# Fitting a Helical Minibinder to an Hsp20 Surface

A binder approaching exposed β-strands has to cover their nonpolar side chains without stranding the charges and backbone groups beside them. Here a 94-residue helical minibinder faces that problem on an Hsp20/alpha crystallin family protein from a Deltaproteobacteria bacterium. All structures and outcomes below are computed, not measured.

Target sequence: MAEERKRVVVPMVNMMHDDGDTGLRIEVDLAGASKDSIELDMGTAGFCVRAEADSFRYESCFMLAHEVKPQEAKARFESGLLTVTVPFRESIHGHKVSIQ

Starting binder: SKLSEEEIREAAEELLQMAEDGESYVAIFERFVEILEKGGGDKSVARRLFSALQESIQERYDENPDSKTIKQLNEVYQLLLIAYETQLTEWARQ

Predicted starting complex, target first:
């Protein structure tokens, strides 16, 4: 018996800097997906998302413009939207150095 | 500059070995992007890399058609292809 896979849909993604430009906020449109099926794999320079809906599945990976601290990522799923916040690995602002 | 055919073949084997070693999809994806950037982001490099991946998976299948990893390796191939098609569009917009 041949195994059939659900059709793959690439989710819509929106990314923005948080207040103060210390981290990234990522919004992934997973409308129709069950919460328990969501797999988010965050790396330093990218992330991959997989999720299942009744007649299709979401699957893709995306690059990040700036490196992040994946161990500090937080994710919430509500009303079909996966929201991820993750701090940048290095400041995108300069660091003022004290002169001793 | 551009990657040689030997370097492309070695890169394909590296990506498949990462999958066989149980590395995460994002780690494999990040390495894949690094390889493409080393090749200058050229569509020719990407096409050759995907061809090498298919060939390497076929070789594993020919050696052991019952291998449990073949399905996993084909899933990695498809994930990278989907991500490349998505990422190429976003890359061009940057």
């Amino acid at each position: 018996m041949a195994e059939e896979r659900k059709r793959v849909v690439v989710p819509m993604v929106n990314m923005m800097h948080d207040d103060g430009d210390t981290g990234l906020r990522i919004e992934v449109d997973l409308a129709g997906a069950s919460k328990d099926s969501i797999e988010l794999d965050m790396g330093t320079a990218g992330f991959c998302v997989r999720a299942e809906a009744d007649s299709f599945r979401y699957e893709s990976c995306f690059m990040l413009a700036h490196e992040v601290k994946p161990q500090e990522a937080k994710a919430r799923f509500e009303s079909g939207l996966l929201t991820v916040t993750v701090p940048f690995r290095e400041s995108i602002h300069g660091h003022k150095v004290s002169i001793q | 500059s551009k990657l040689s055919e030997e370097e492309i073949r070695e890169a394909a084997e590296e990506l498949l070995q990462m999958a066989e070693d149980g590395e995460s999809y994002v780690a494999i994806f990040e390495r894949f992007v690094e390889i493409l950037e080393k090749g200058g982001g050229d569509k020719s490099v990407a096409r050759r890399l995907f061809s090498a991946l298919q060939e390497s998976i076929q070789e594993r299948y020919d050696e052991n058609p019952d291998s449990k990893t073949i399905k996993q390796l084909n899933e990695v191939y498809q994930l990278l292809l989907i991500a490349y098609e998505t990422q190429l569009t976003e890359w061009a917009r940057q």

The starting binder presents two helices. On helix 2, Y25 lies against target R50, V26 and E30 meet the target's strand and loop residues between D41 and C48, F29 covers target C61, F62 and M63, and V33 also reaches M63. On helix 4, L79, A83, T86 and Q87 follow the target strand from E59 to M63, while I82 touches target V8 and E75 forms a salt bridge with target R5.

Each variant is made from, and compared with, the best design so far, called the template.

## V26→L and L79→F

Swapping V26→L together with L79→F gives a large predicted loss. In the template, binder V26 nestles against target D41, M42, G43, G46, F47 and C48, with a backbone hydrogen bond to D41, and binder L79 rests on target E59, S60 and C61. The variant cannot be placed reliably on the target. Both replacements are bulkier, so crowding is plausible, but neither can be singled out.

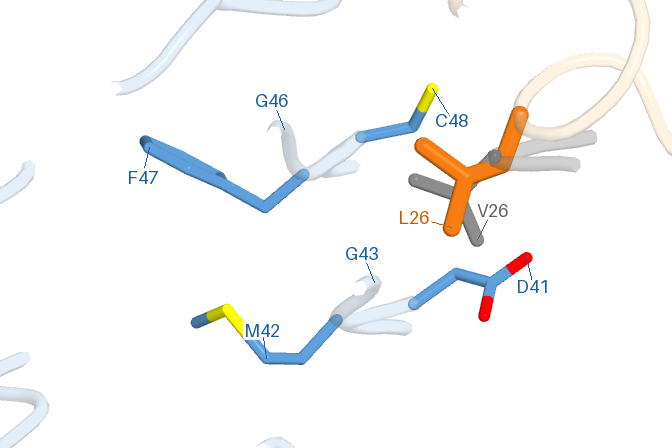
The V26→L swap, with the old side chain in gray, the new one in orange and target D41, M42, G43, G46, F47 and C48 in blue. Only one of the repeated predictions is pictured each time, with dashes for its possible hydrogen bonds; the text follows the consensus of the predictions, so the two can differ.

## E30→S, K43→P and L79→I

E30→S, K43→P and L79→I produce a large predicted loss. Binder E30 originally hydrogen-bonds to the backbone of target T44, A45 and G46, a loop that serine may be too short to reach. Binder K43 has no steady target contact, though proline could disturb helix 3, where it sits. Isoleucine changes the branching at position 79. With no dependable model of the complex, these possibilities remain unresolved.

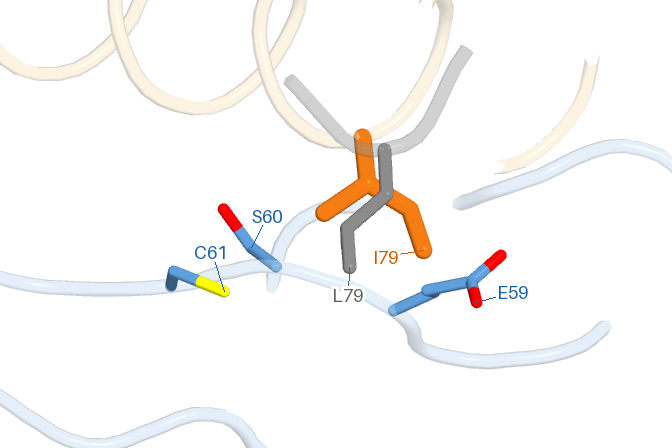
The L79→I swap beside target E59, S60 and C61.

## V26→F

On its own, V26→F brings a large predicted loss. Valine's close fit against the target between D41 and C48 gives way to an uncertain binding arrangement. The likely reading is that this template, as it sits on the target, does not readily accommodate an aromatic ring there.

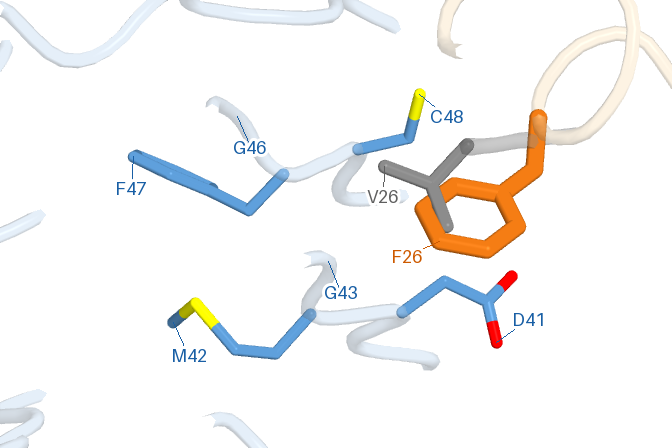
The V26→F swap among target D41, M42, G43, G46, F47 and C48.

## Y25→E, L79→F and I82→V

The combination of Y25→E, L79→F and I82→V is a large predicted loss. It removes the ring lying on target R50, enlarges the side chain over target E59 to C61, and shortens the one touching target V8. No trustworthy pose emerges, and any of the swaps could contribute.

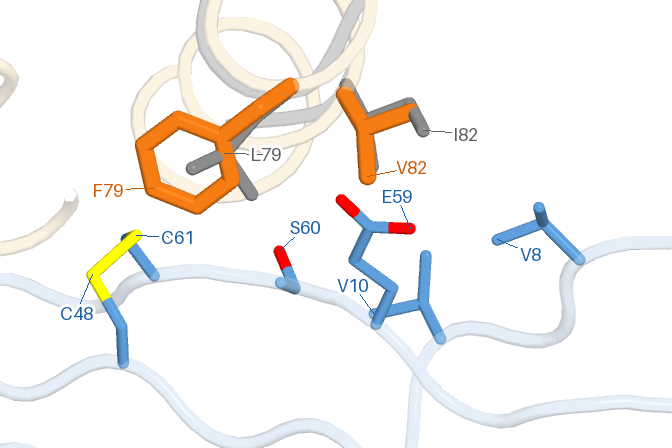
I82→V and L79→F, overlaid on the template's pose, with target V8, V10, C48, E59, S60 and C61.

## S24→N and Y25→Q

Pairing S24→N with Y25→Q leads to a large predicted loss. Binder S24, in a loop, only grazes target D41, whereas Y25 leans on target R50. Glutamine can form hydrogen bonds but lacks tyrosine's broad, flat face. That may matter, although the variant's placement is uncertain and the asparagine could share responsibility.

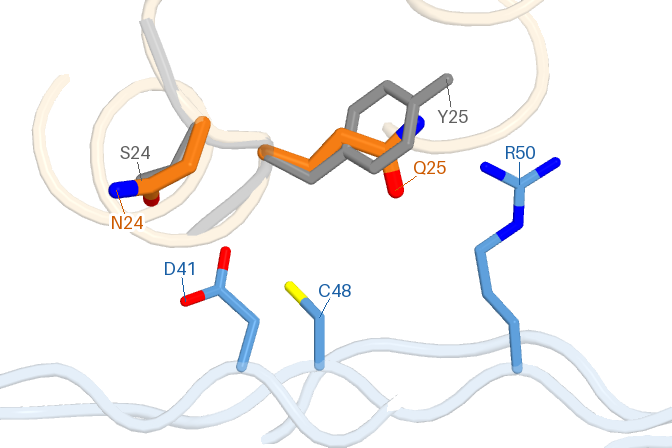
Y25→Q and S24→N, superimposed on the template's pose, near target D41, C48 and R50.

## V26→K, E75→D and A83→G

With V26→K, E75→D and A83→G, the result is a large predicted loss. Lysine brings a long, charged chain to valine's snug site, aspartate shortens the reach toward target R5, and glycine removes the methyl group on target C61 while potentially loosening helix 4. Each is a reasonable suspect, and there is no reliable complex to distinguish them.

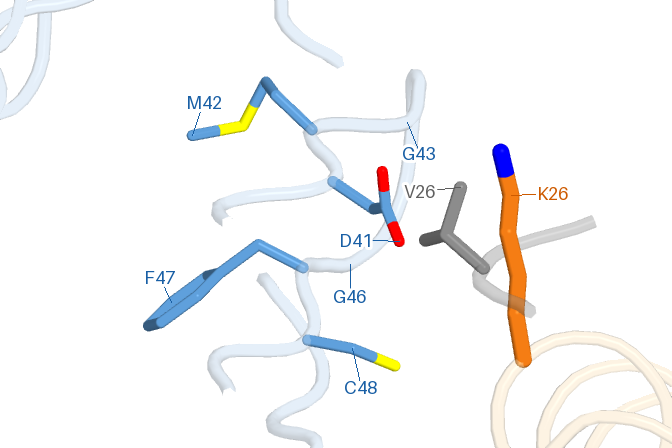
The V26→K swap with target D41, M42, G43, G46, F47 and C48.

## Y25→E

Y25→E alone causes a large predicted loss. A glutamate near target R50 might seem to offer a salt bridge, yet the binder no longer settles into a credible pose. Tyrosine's packing surface appears more useful here than a complementary charge. This swap could by itself account for the earlier loss with Y25→E, L79→F and I82→V.

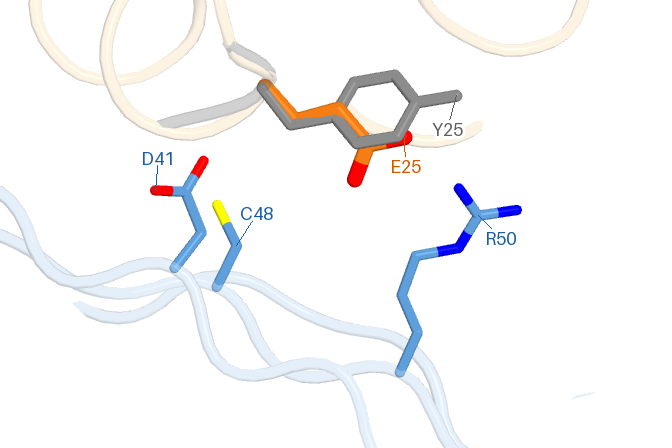
Y25→E, laid onto the template's pose, beside target D41, C48 and R50.

## S24→A and Q87→Y

S24→A with Q87→Y leaves the prediction essentially unchanged. Binder position 24 gives up its faint contact with target D41, and tyrosine at 87 lies against target M63 as glutamine does. Both positions seem to have some latitude, but neither swap is carried forward from this variant.

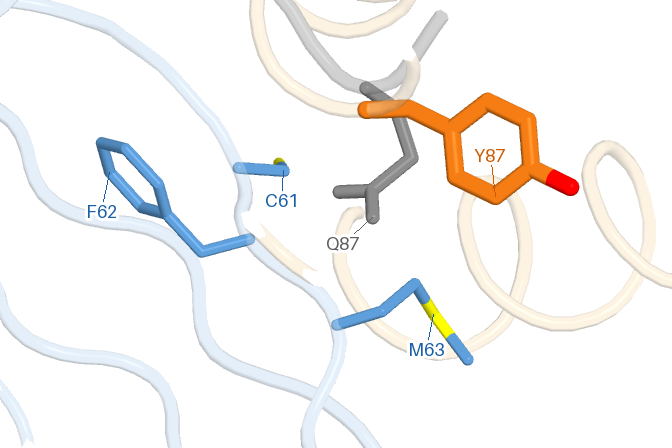
The Q87→Y swap next to target C61, F62 and M63.

## A83→D

The single swap A83→D yields a large predicted loss. Binder A83 sets its methyl group against target C61, and the aspartate variant has no well-defined position on the target. A larger, charged group probably fits poorly here, since it would have to shed water to lie against the strand.

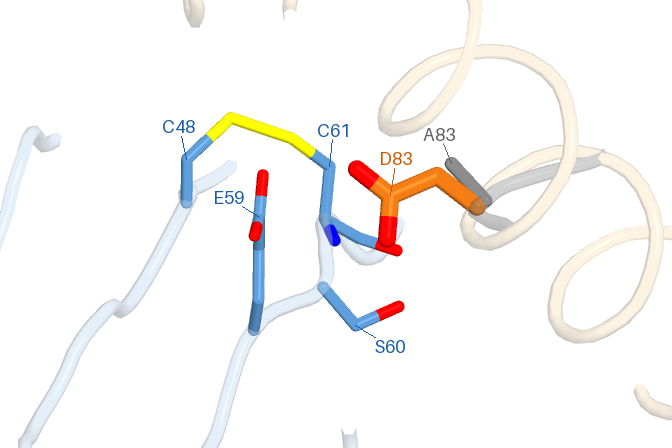
A83→D, overlaid on the template's pose, with target C48, E59, S60 and C61.

## L79→Y

For L79→Y, the predicted loss is large. Leucine covers target E59, S60 and C61, whereas tyrosine leaves the complex too uncertain to assign contacts. Together with the losses in both variants containing L79→F, this suggests that a rigid ring suits the position less well than an aliphatic chain.

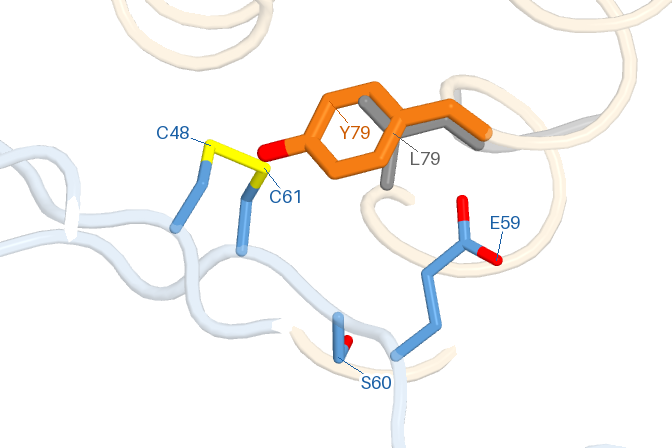
L79→Y, superimposed on the template's pose, near target C48, E59, S60 and C61.

## E30→L

E30→L registers a predicted loss. Binder E30 touches target G43 and A45 and hydrogen-bonds to the backbone from T44 to G46. Leucine contacts only target G46, and the binder adopts a different pose. Its hydrocarbon side chain cannot accept hydrogen bonds, so glutamate's hold on the loop probably helps orient the starting design.

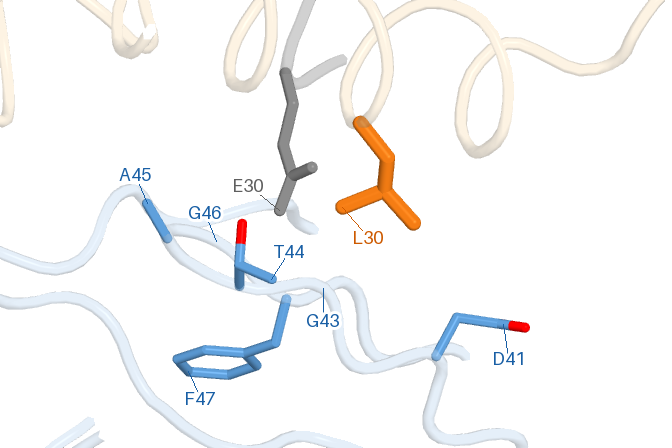
The E30→L swap beside target G43, T44, A45 and G46.

## E37→K

Reversing a charge with E37→K gives a predicted gain. Binder E37, on helix 2, only brushes target M63, and the lysine has no steady partner in this model, so direct contacts do not explain the result. A more favorable charge balance with the target is one possibility. The K37 variant becomes the template.

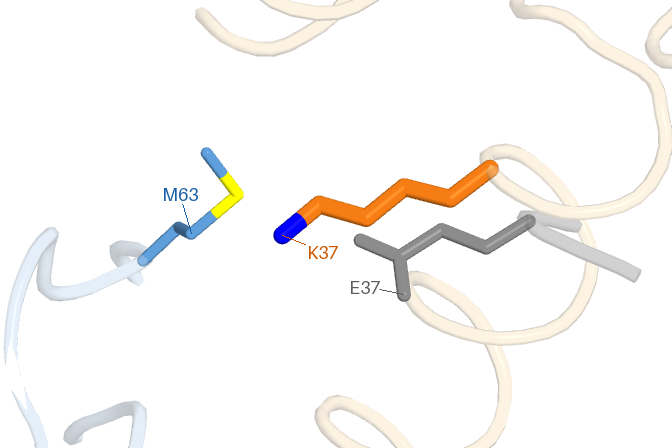
The E37→K swap near target M63.

## Y25→F and I82→V

Y25→F and I82→V together amount to a predicted loss. Without its hydroxyl, the ring at binder position 25 leaves target R50 and only skims D41 and C48. Valine at 82 trades isoleucine's contact with target V8 for glancing ones with V10, E59 and S60. Both conservative trims loosen local packing, and their effects cannot be separated.

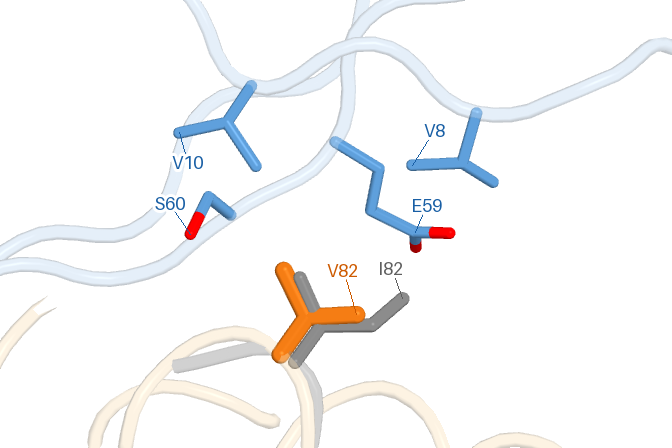
The I82→V swap with target V8, V10, E59 and S60.

## V26→F and E90→Q

Combining V26→F with E90→Q produces a predicted gain. The binder shifts, with F26 resting on target D41, M42, G43 and C48. Target G46 and F47, previously against V26, now meet binder F29, and binder Y25 gains a contact with target E59. Binder E30 loses its packing against target G43 and its hydrogen bonds to the T44 and A45 backbone. On helix 4, Q90 lightly touches target V13, whereas E90 has no steady contact.

The same V26→F swap is a large predicted loss in the starting design. Here it is accompanied by K37 and Q90, and either or both may favor an arrangement with room for the ring. F26 and Q90 join the template.

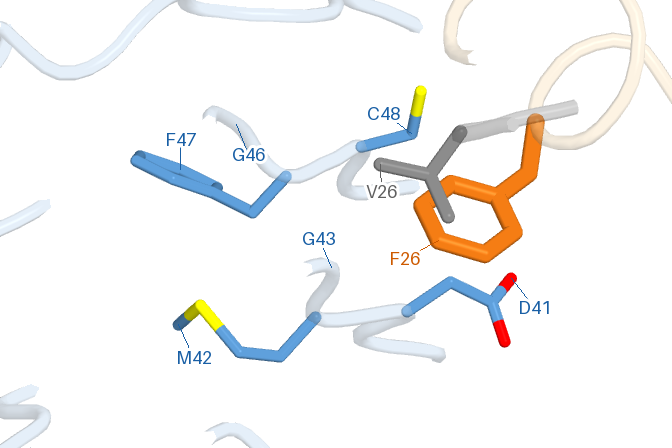
The V26→F swap against target D41, M42, G43, G46, F47 and C48.

## I8→T, I82→N and Q87→Y

The swaps I8→T, I82→N and Q87→Y deliver a predicted gain. Binder Y87 keeps the contact with target M63 and extends to A65. N82 lies against target V10, as I82 does in this template, and position 8, on helix 1, has no steady contact before or after. Elsewhere, binder E75 gains a salt bridge with target R57.

Tyrosine's wider coverage may help, but its earlier pairing with S24→A is neutral, and no swap is isolated here. All three enter the template.

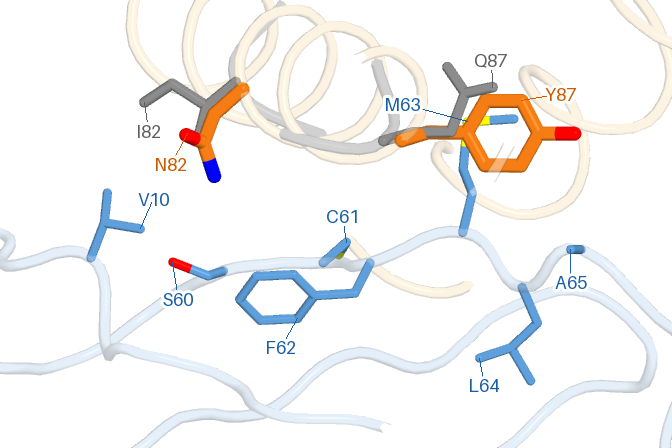
Q87→Y and I82→N with target V10 and the stretch from S60 to A65.

## E30→V and L79→I

E30→V with L79→I makes no appreciable difference to the prediction. Binder E30 now only grazes target G43 and T44, and valine makes no steady contact. The contrast with E30→L in the starting design suggests that glutamate matters less once the pose has shifted. I79 preserves leucine's contacts with target E59 and C61. The template keeps E30 and L79.

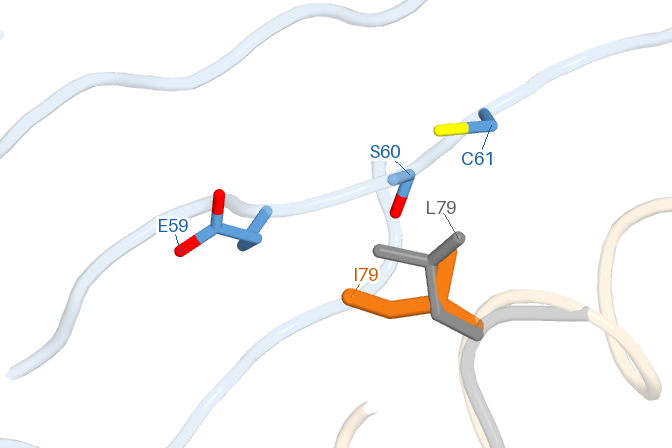
The L79→I swap alongside target E59, S60 and C61.

## K68→E

The charge reversal K68→E is predicted to be neutral. Neither side chain makes steady contact with the target from this part of helix 4, which fits the lack of effect. The template retains K68.

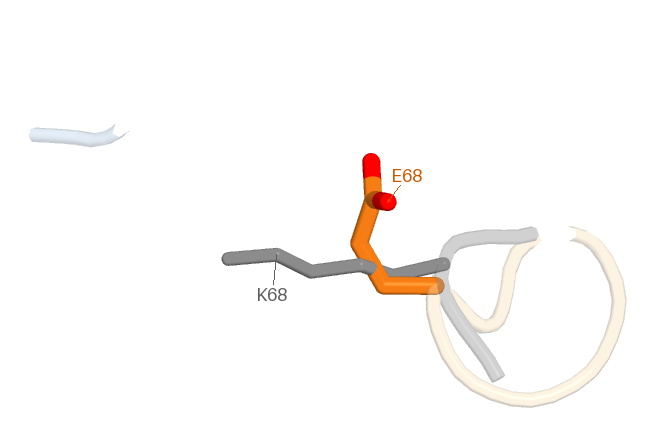
The K68→E swap, with no target residue close enough to be drawn.

## Q72→K

Q72→K brings neither a predicted gain nor a loss. This helix 4 position has no steady target partner as either glutamine or lysine, so added positive charge does not appear to help everywhere. The swap is not kept.

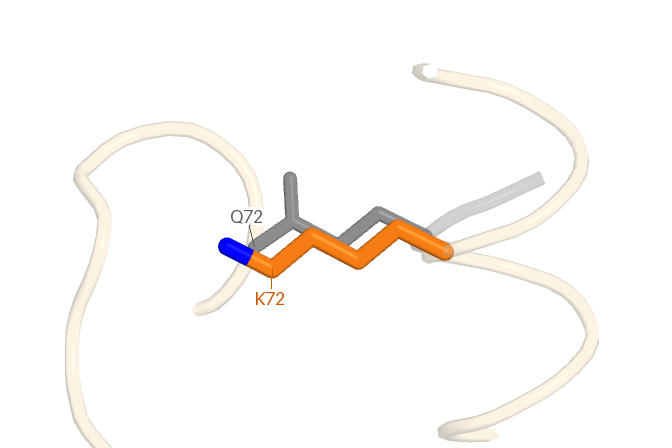
The Q72→K swap, with no target residue near enough to show.

## The resulting design and what the target asks of a binder

The best design carries I8→T, V26→F, E37→K, I82→N, Q87→Y and E90→Q. It shows a large predicted gain over the start, and its interface is modelled with confidence.

Final binder: SKLSEEETREAAEELLQMAEDGESYFAIFERFVEILKKGGGDKSVARRLFSALQESIQERYDENPDSKTIKQLNEVYQLLLNAYETYLTQWARQ

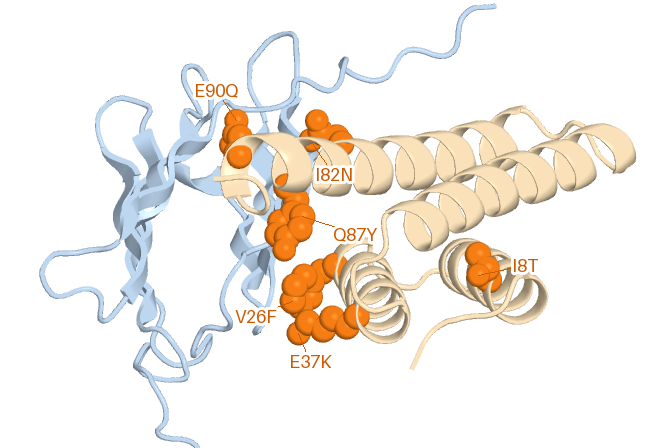
The whole final complex, with the target in pale blue, the binder in pale orange and side chains that differ from the start as orange spheres.

The predictions favor an aromatic face on helix 2. Binder F29 spans target G46 to C48 and C61 to M63, although it is never varied. Y25 meets target E59, and F26 covers target D41 to G43 and C48, a ring favored only in the company of K37 and Q90.

Along helix 4, they favor an aliphatic side chain at 79 and a small, uncharged one at 83, both over target C61. Binder Y87 reaches target M63 and A65, while position 82 accepts asparagine against target V10. Binder L36, T86 and W91, all untested, extend the packing to target M63, F62 and M15, respectively. Complementary charges complete the final model, with binder K37 pairing with target E67 and binder E75 with target R5 and R57.

At least in the starting pose, the predictions argue against an acid at binder position 25 or 83, a ring at 79, and a nonpolar replacement for E30 while it holds the target loop. Such preferences can change when the binder shifts, so a swap is best judged in the template that will carry it.